Designing an antibody against NinG

The target is the bacterial protein NinG: MNSTIIRKKRKLDCGCYDYAFSKNLCKAHATIKSTQKRVEKHEEQEESESIQNLISDLDFVFSHYIRNKYADDKGFVECYTCSKKAPIAEMSNGHYTSRSNYGLRFMEDNCRVQCYACNSKHETDITPFKIALEKEKQGITEWLETQARQVYKPTREELKQLLAEYRYKLNDVKKKFKK

The starting antibody Fv, with each chain numbered sequentially, is: VH: EVQLQESGPSLVKPSQTLSLTCSVTGDSVRDGSWSWIRKFPGNKLEYMGYIQDDGSTYYHPSLKSRISITRDTSKNQYYLQLNSVTTEDTATYYCASRKNNVWGAGTTVTVSS VL: DIVLTQSPATLSVTPGDSVSLSCRASQSIDKYLHWYQQKSHESPRLLIKYTNELLSGIPSRFSGSGSGTDFTLSINSVETEDFGMYFCQQFYDSPPTFGGGTKLEIK

In silico complex, binder last:
Amino acid sequence: MNSTIIRKKRKLDCGCYDYAFSKNLCKAHATIKSTQKRVEKHEEQEESESIQNLISDLDFVFSHYIRNKYADDKGFVECYTCSKKAPIAEMSNGHYTSRSNYGLRFMEDNCRVQCYACNSKHETDITPFKIALEKEKQGITEWLETQARQVYKPTREELKQLLAEYRYKLNDVKKKFKK
Amino acid sequence: EVQLQESGPSLVKPSQTLSLTCSVTGDSVRDGSWSWIRKFPGNKLEYMGYIQDDGSTYYHPSLKSRISITRDTSKNQYYLQLNSVTTEDTATYYCASRKNNVWGAGTTVTVSS
Amino acid sequence: DIVLTQSPATLSVTPGDSVSLSCRASQSIDKYLHWYQQKSHESPRLLIKYTNELLSGIPSRFSGSGSGTDFTLSINSVETEDFGMYFCQQFYDSPPTFGGGTKLEIK
Repeated sequence: MNSTIIRKKRKLDCGCYDYAFSKNLCKAHATIKSTQKRVEKHEEQEESESIQNLISDLDFVFSHYIRNKYADDKGFVECYTCSKKAPIAEMSNGHYTSRSNYGLRFMEDNCRVQCYACNSKHETDITPFKIALEKEKQGITEWLETQARQVYKPTREELKQLLAEYRYKLNDVKKKFKK
Repeated sequence: EVQLQESGPSLVKPSQTLSLTCSVTGDSVRDGSWSWIRKFPGNKLEYMGYIQDDGSTYYHPSLKSRISITRDTSKNQYYLQLNSVTTEDTATYYCASRKNNVWGAGTTVTVSS
Repeated sequence: DIVLTQSPATLSVTPGDSVSLSCRASQSIDKYLHWYQQKSHESPRLLIKYTNELLSGIPSRFSGSGSGTDFTLSINSVETEDFGMYFCQQFYDSPPTFGGGTKLEIK
């Protein structure tokens, strides 16, 4: 036969006179507290996802800025490492130091336009990119490599400021196509 | 280990839209370049297009007016949409990672009344 | 578009034979030529990238050579698991294109 637990109402920590449900709270207040914890956890996840969305938006805008910046007034751009010329839409934004480094991911000196073949080969052989950068600006690769050792994690506000900046810059460089 | 798997309908009627999903495990669709390739009857391969790490896309010129490649980074999936299909779109469709040099198993789509 | 012409269309051999498969491009693609193998009921597998860079896990009996417009995939001492289709692919110019394939089959 089932055992019967005899419970008494008492004054709880929430101020109610009721049966204890959880952590000396009545059922209603225990439910409210549990809901508040779940909401707090959800808000932390939304903030993290918002930063990733801002990074994705900035990746898009920044890449288009780089490709348009180096394009001629007819919308063709030359691959930095093999000199192939193609429309902006067929090119990629090549990074000298890894995109995983947020300090340099959106730094213009770290980025040049590459065709997809060169950009893909870059993962195993950075030497052509290094040679081209040093020919353009002596010492730049040492400087970039030094900056790459710094740890940087952008805030949501910093990403919003960069996104606004590069939206403006992209719009500005595209004016060369309006003749 | 990076794995790709195509999913979607095996039969589509002419004039309809073909929609396929590539589910990716072992890497993020935020990184690298993610492609759609198809193999026609008779063993002819066509590179349809890709979406790259910055979200921009490239499409084969013959498909440009009716193709769309998109991604959902929260689901780690990317998608093919091909509008106004005809029987000539009957093929085996593959998703592929250029970065990881891996292809999905492929899914055969027949366009027929 | 850059046309890749593969020859022969079919190559019938006995295991142990050494073979060469040809891929010719309609214009120079430098060294941006890749080789794929596709066995029956499987997806394509990349063997060689950039003309002669053998992927990890691919047997050393496979090799690639060429530049510009003429490229060769060589298989030294064909094994029974090597039978299937072989495709070349260029990623030098848009659109990326594939050759028509060479079928390697048992004599």

All structures and binding effects here are computed predictions, not laboratory measurements.

1. What does swapping heavy-chain aspartate 54 to methionine do? Asp54 lies against the target's Asp59 and Ser63, hydrogen-bonds to Ser63 and forms a salt bridge with Arg67. The result is a large predicted loss, and the starting design remains the parent sequence. The variant cannot be placed reliably on the target, probably because methionine offers neither the charge nor the hydrogen bonding.

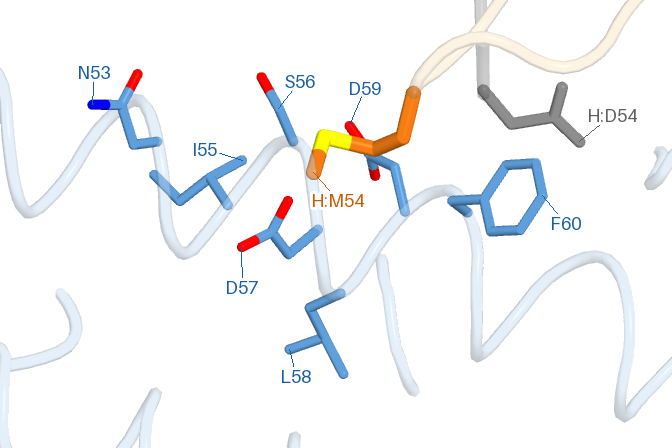
Heavy-chain aspartate 54 to methionine, overlaid on the earlier pose near target Ser56, Asp59 and Phe60, with the old side chain gray, the new one orange and the target blue. These views use one predicted model apiece and draw its polar contacts as dashes; the discussion ignores those that don't recur across predictions.

2. How does heavy-chain asparagine 101 to glycine fare? This CDR-H3 residue has no lasting contact with the target. The variant ranks better and becomes the parent sequence. Gly101 makes no steady contact either, while heavy-chain Gln52 stops packing against target Ser92 and heavy-chain Arg98 loses its hydrogen bond to Ser120. The contacts do not explain the gain.

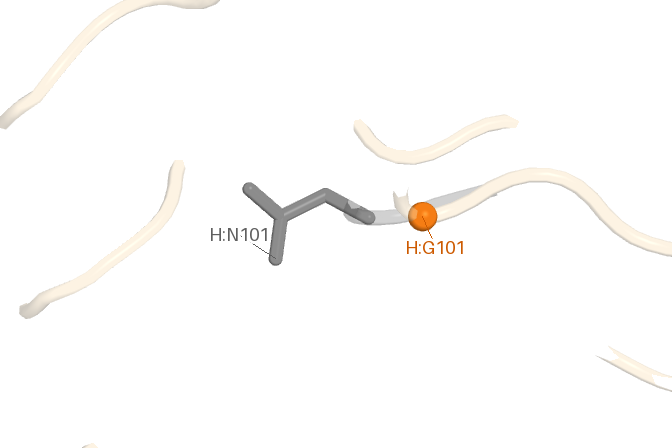
Heavy-chain asparagine 101 to glycine, with no target residue near enough to draw.

3. What about heavy-chain aspartate 54 to leucine? Besides its contacts with target Asp59, Ser63 and Arg67, Asp54 now has a backbone hydrogen bond to Phe60. Computed binding drops sharply, and the swap is discarded. No dependable pose emerges, suggesting that leucine's similar shape cannot replace a carboxylate.

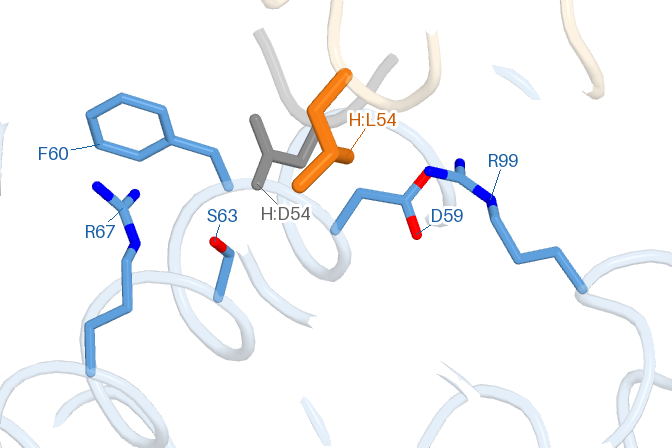
Heavy-chain aspartate 54 to leucine, with target Asp59, Phe60, Ser63 and Arg67.

4. What follows from heavy-chain glycine 55 to leucine? Gly55, in CDR-H2, only grazes target Phe60. The variant ranks far worse and is set aside. Its position on the target is uncertain, but the loop may need glycine's small size or backbone freedom next to Asp54.

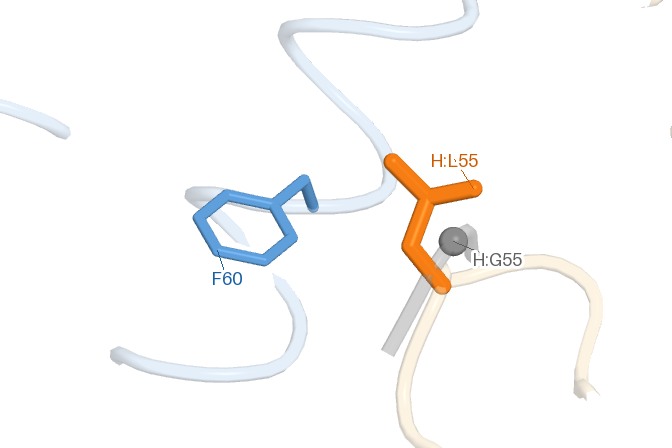
Heavy-chain glycine 55 to leucine, beside target Phe60.

5. How does heavy-chain aspartate 53 to glutamate compare? Asp53 rests against target Arg99 and forms a salt bridge with it. Computed binding is about level, so the parent sequence stays. Glu53 keeps the packing without the bridge. Light-chain Asp93 also nears the like-charged target Glu90, and light-chain Tyr50 loses a hydrogen bond to the Lys121 backbone. A negative charge near Arg99 may be enough.

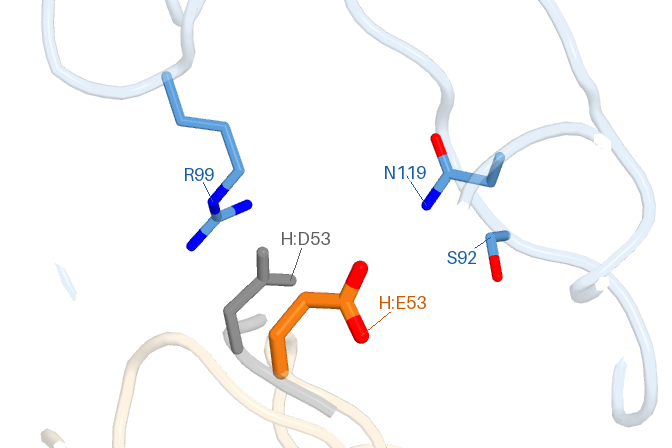
Heavy-chain aspartate 53 to glutamate, with target Ser92, Arg99 and Asn119.

6. What happens on swapping heavy-chain tyrosine 50 to phenylalanine? Tyr50 lightly brushes target Glu90 and Tyr116. The variant ranks about the same and is not adopted. Phe50 sits against Tyr116, which suggests that the ring does the work and the hydroxyl adds little.

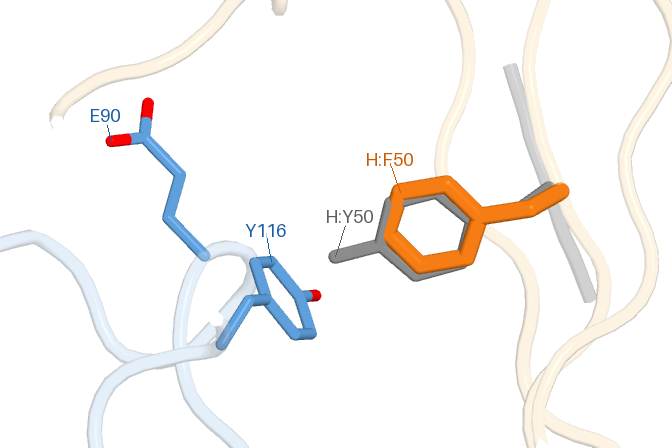
Heavy-chain tyrosine 50 to phenylalanine, with target Glu90 and Tyr116.

7. How does light-chain glutamate 53 to tyrosine turn out? Glu53, in CDR-L2, forms a salt bridge with target Lys121. The modelled interaction gets weaker, so glutamate stays. Tyr53 leans on target Thr124 instead, and heavy-chain Ser56 loses its packing with Phe60. The new ring contact apparently does not repay the lost charge pair.

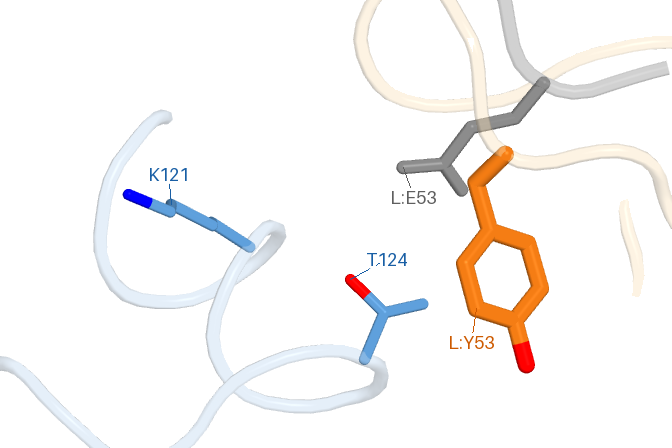
Light-chain glutamate 53 to tyrosine, with target Lys121 and Thr124.

8. What comes of light-chain serine 94 to leucine? In the parent sequence, this CDR-L3 serine hardly reaches target Glu90. There is a large predicted gain, and the swap is carried forward. Leu94 nestles against both Glu90 and Tyr116. Heavy-chain Asp31 gains a salt bridge to target Arg99, and heavy-chain Arg98 packs against and hydrogen-bonds to Ser120. Leucine probably fills space that serine leaves open, helping to seat both chains.

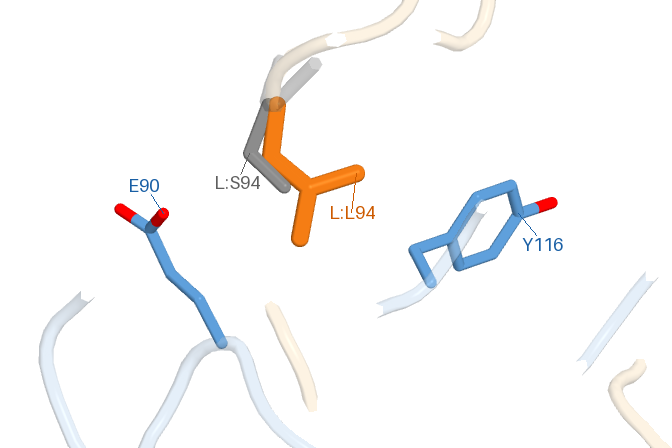
Light-chain serine 94 to leucine, with target Glu90 and Tyr116.

9. What does heavy-chain aspartate 54 to alanine do? Asp54 still touches target Asp59 and bonds with Ser63 and Arg67. Computed binding goes down steeply, and the parent sequence stands. Ala54 retains only the Asp59 contact. Heavy-chain Gln52 loses its hydrogen bond to the target's Met91 backbone and light-chain Phe91 leaves Ala117, although heavy-chain Asp31 gains a salt bridge to Arg105. Since small and large nonpolar replacements all lose, the missing carboxylate is the likely cause.

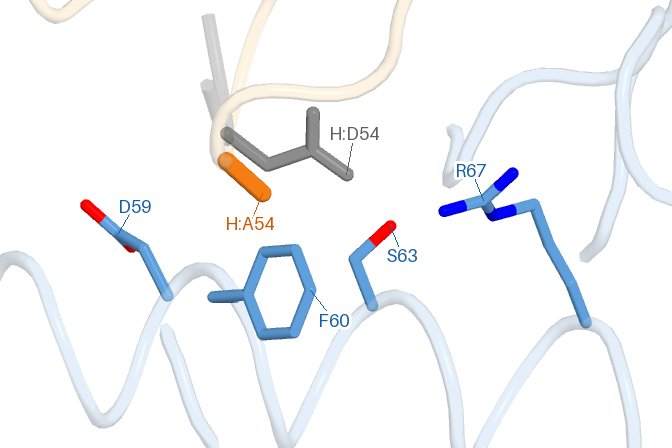
Heavy-chain aspartate 54 to alanine, with target Asp59, Phe60, Ser63 and Arg67.

10. How does heavy-chain serine 33 to histidine fare? Ser33, in CDR-H1, makes only glancing contact with target Tyr116. The modelled interaction gets stronger, making this variant the parent sequence. His33 packs against Tyr116 and hydrogen-bonds to target Ser92, while heavy-chain Arg98 trades its hydrogen bond to Ser120 for one to the Asn119 backbone. A polar ring seems well suited to a spot between an aromatic group and a hydroxyl.

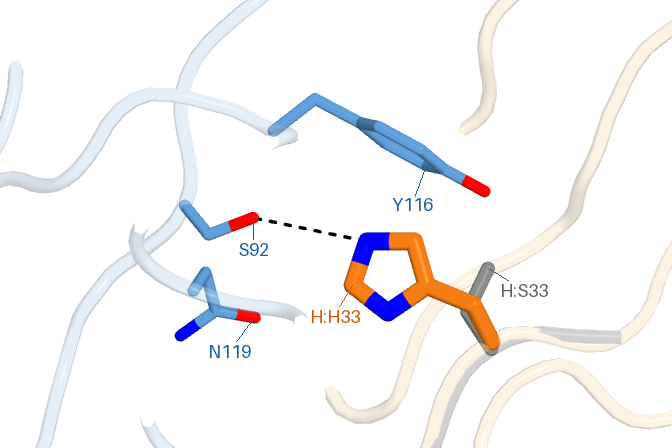
Heavy-chain serine 33 to histidine, with the old binder overlaid on the new pose, near target Ser92, Tyr116 and Asn119.

11. What about heavy-chain tyrosine 50 to tryptophan? Tyr50 now sits against target Tyr116. The predicted loss is large, and tyrosine is kept. Trp50 still meets Tyr116, but heavy-chain Arg30, Gln52 and Arg98 lose backbone-mediated hydrogen bonds to target Arg99, Met91 and Asn119, respectively. Given that phenylalanine is tolerated, the bigger ring probably pushes its neighbors out of place.

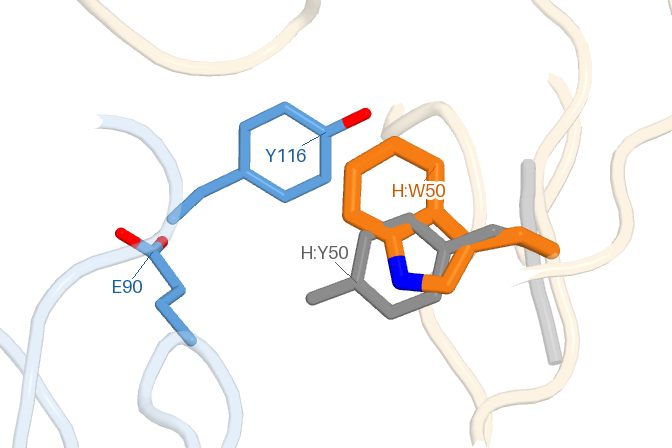
Heavy-chain tyrosine 50 to tryptophan, with target Glu90 and Tyr116.

12. What follows from light-chain phenylalanine 91 to asparagine? Phe91 lies across target Tyr116, Ala117 and Ser120. Computed binding is essentially unchanged, and the parent sequence is retained. Asn91 touches only Tyr116, so the ring's wider reach seems to matter little.

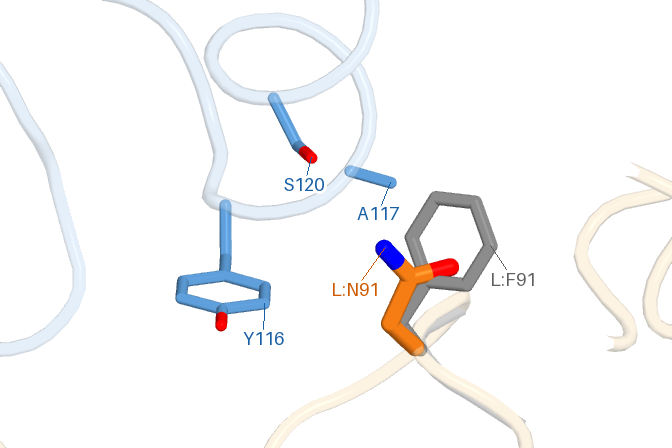
Light-chain phenylalanine 91 to asparagine, with target Tyr116, Ala117 and Ser120.

13. How does heavy-chain aspartate 53 to threonine compare? Asp53 has both packing and a salt bridge with target Arg99. The variant ranks worse and is dropped. Thr53 keeps just the packing. Heavy-chain Arg30 loses its backbone hydrogen bond to Arg99 and light-chain Phe91 leaves Ala117, while heavy-chain Asp31 pairs with target Arg105. Glutamate gives up the same bridge without penalty, so the lost negative charge is the likelier explanation.

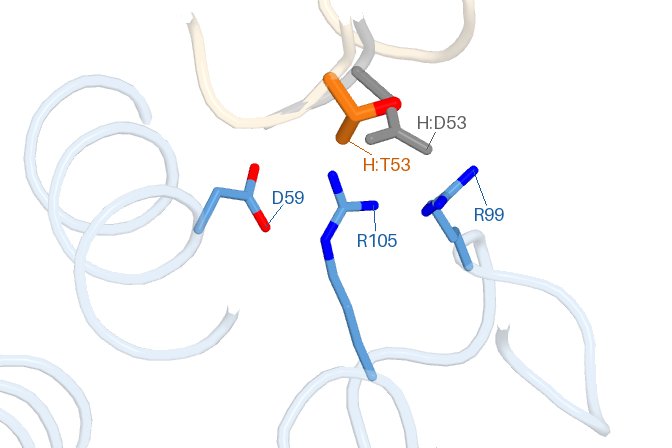
Heavy-chain aspartate 53 to threonine, with target Asp59, Arg99 and Arg105.

14. What happens on swapping light-chain leucine 94 to arginine? Leu94 fits against target Glu90 and Tyr116. The modelled interaction gets much weaker, so leucine stays. Arg94 touches both residues but forms no salt bridge with Glu90. Heavy-chain His33, Gln52 and Asp54 lose contacts with target Tyr116, Met91 and Asp59, respectively. Heavy-chain Asp31 pairs with target Arg105, but heavy-chain Arg30 also nears that positive charge. The long, charged side chain appears to unseat the heavy chain.

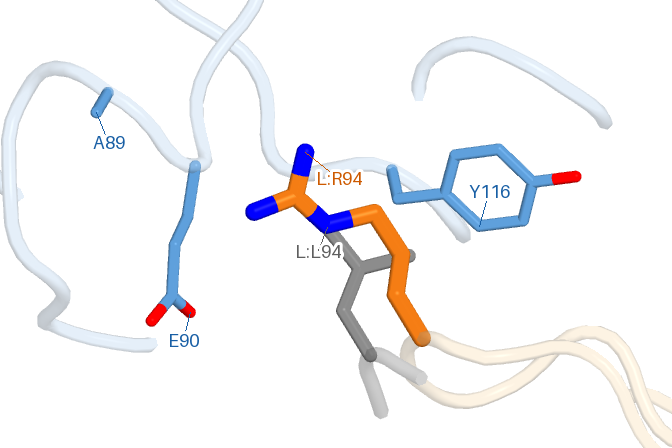
Light-chain leucine 94 to arginine, with target Ala89, Glu90 and Tyr116.

The best design is variant 10, which combines heavy-chain Gly101 and His33 with light-chain Leu94. It ranks far better than the start and has a confidently predicted interface.

Its sequence is: VH: EVQLQESGPSLVKPSQTLSLTCSVTGDSVRDGHWSWIRKFPGNKLEYMGYIQDDGSTYYHPSLKSRISITRDTSKNQYYLQLNSVTTEDTATYYCASRKNGVWGAGTTVTVSS VL: DIVLTQSPATLSVTPGDSVSLSCRASQSIDKYLHWYQQKSHESPRLLIKYTNELLSGIPSRFSGSGSGTDFTLSINSVETEDFGMYFCQQFYDLPPTFGGGTKLEIK

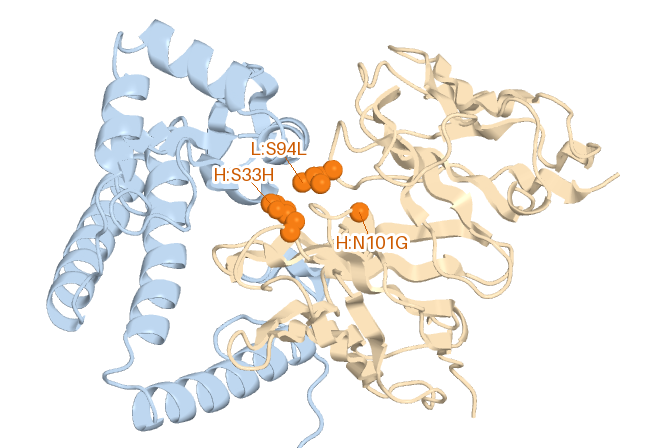
The final complex, with the target pale blue, the binder pale orange and the changed side chains as orange spheres.

What does NinG want from a binder? The predictions favor snug packing around target Tyr116: leucine at light-chain 94, a histidine at heavy-chain 33 that also reaches Ser92, and tyrosine or phenylalanine at heavy-chain 50. Light-chain 91 is more forgiving, accepting phenylalanine or asparagine.

They also favor acids facing the target's positive residues: aspartate at heavy-chain 54 for Arg67 and nearby Ser63, aspartate or glutamate at heavy-chain 53 for Arg99, and glutamate at light-chain 53 for Lys121. Heavy-chain Arg98 and light-chain Asp93 form modelled salt bridges with target Glu123 and Lys84, though neither position is varied here. Glycine is preferred at heavy-chain 55 and 101, the latter for reasons the contacts do not reveal.

The predictions argue against neutralizing the acids tested, above all heavy-chain Asp54, and against leucine at heavy-chain 55, tryptophan at heavy-chain 50 or arginine at light-chain 94.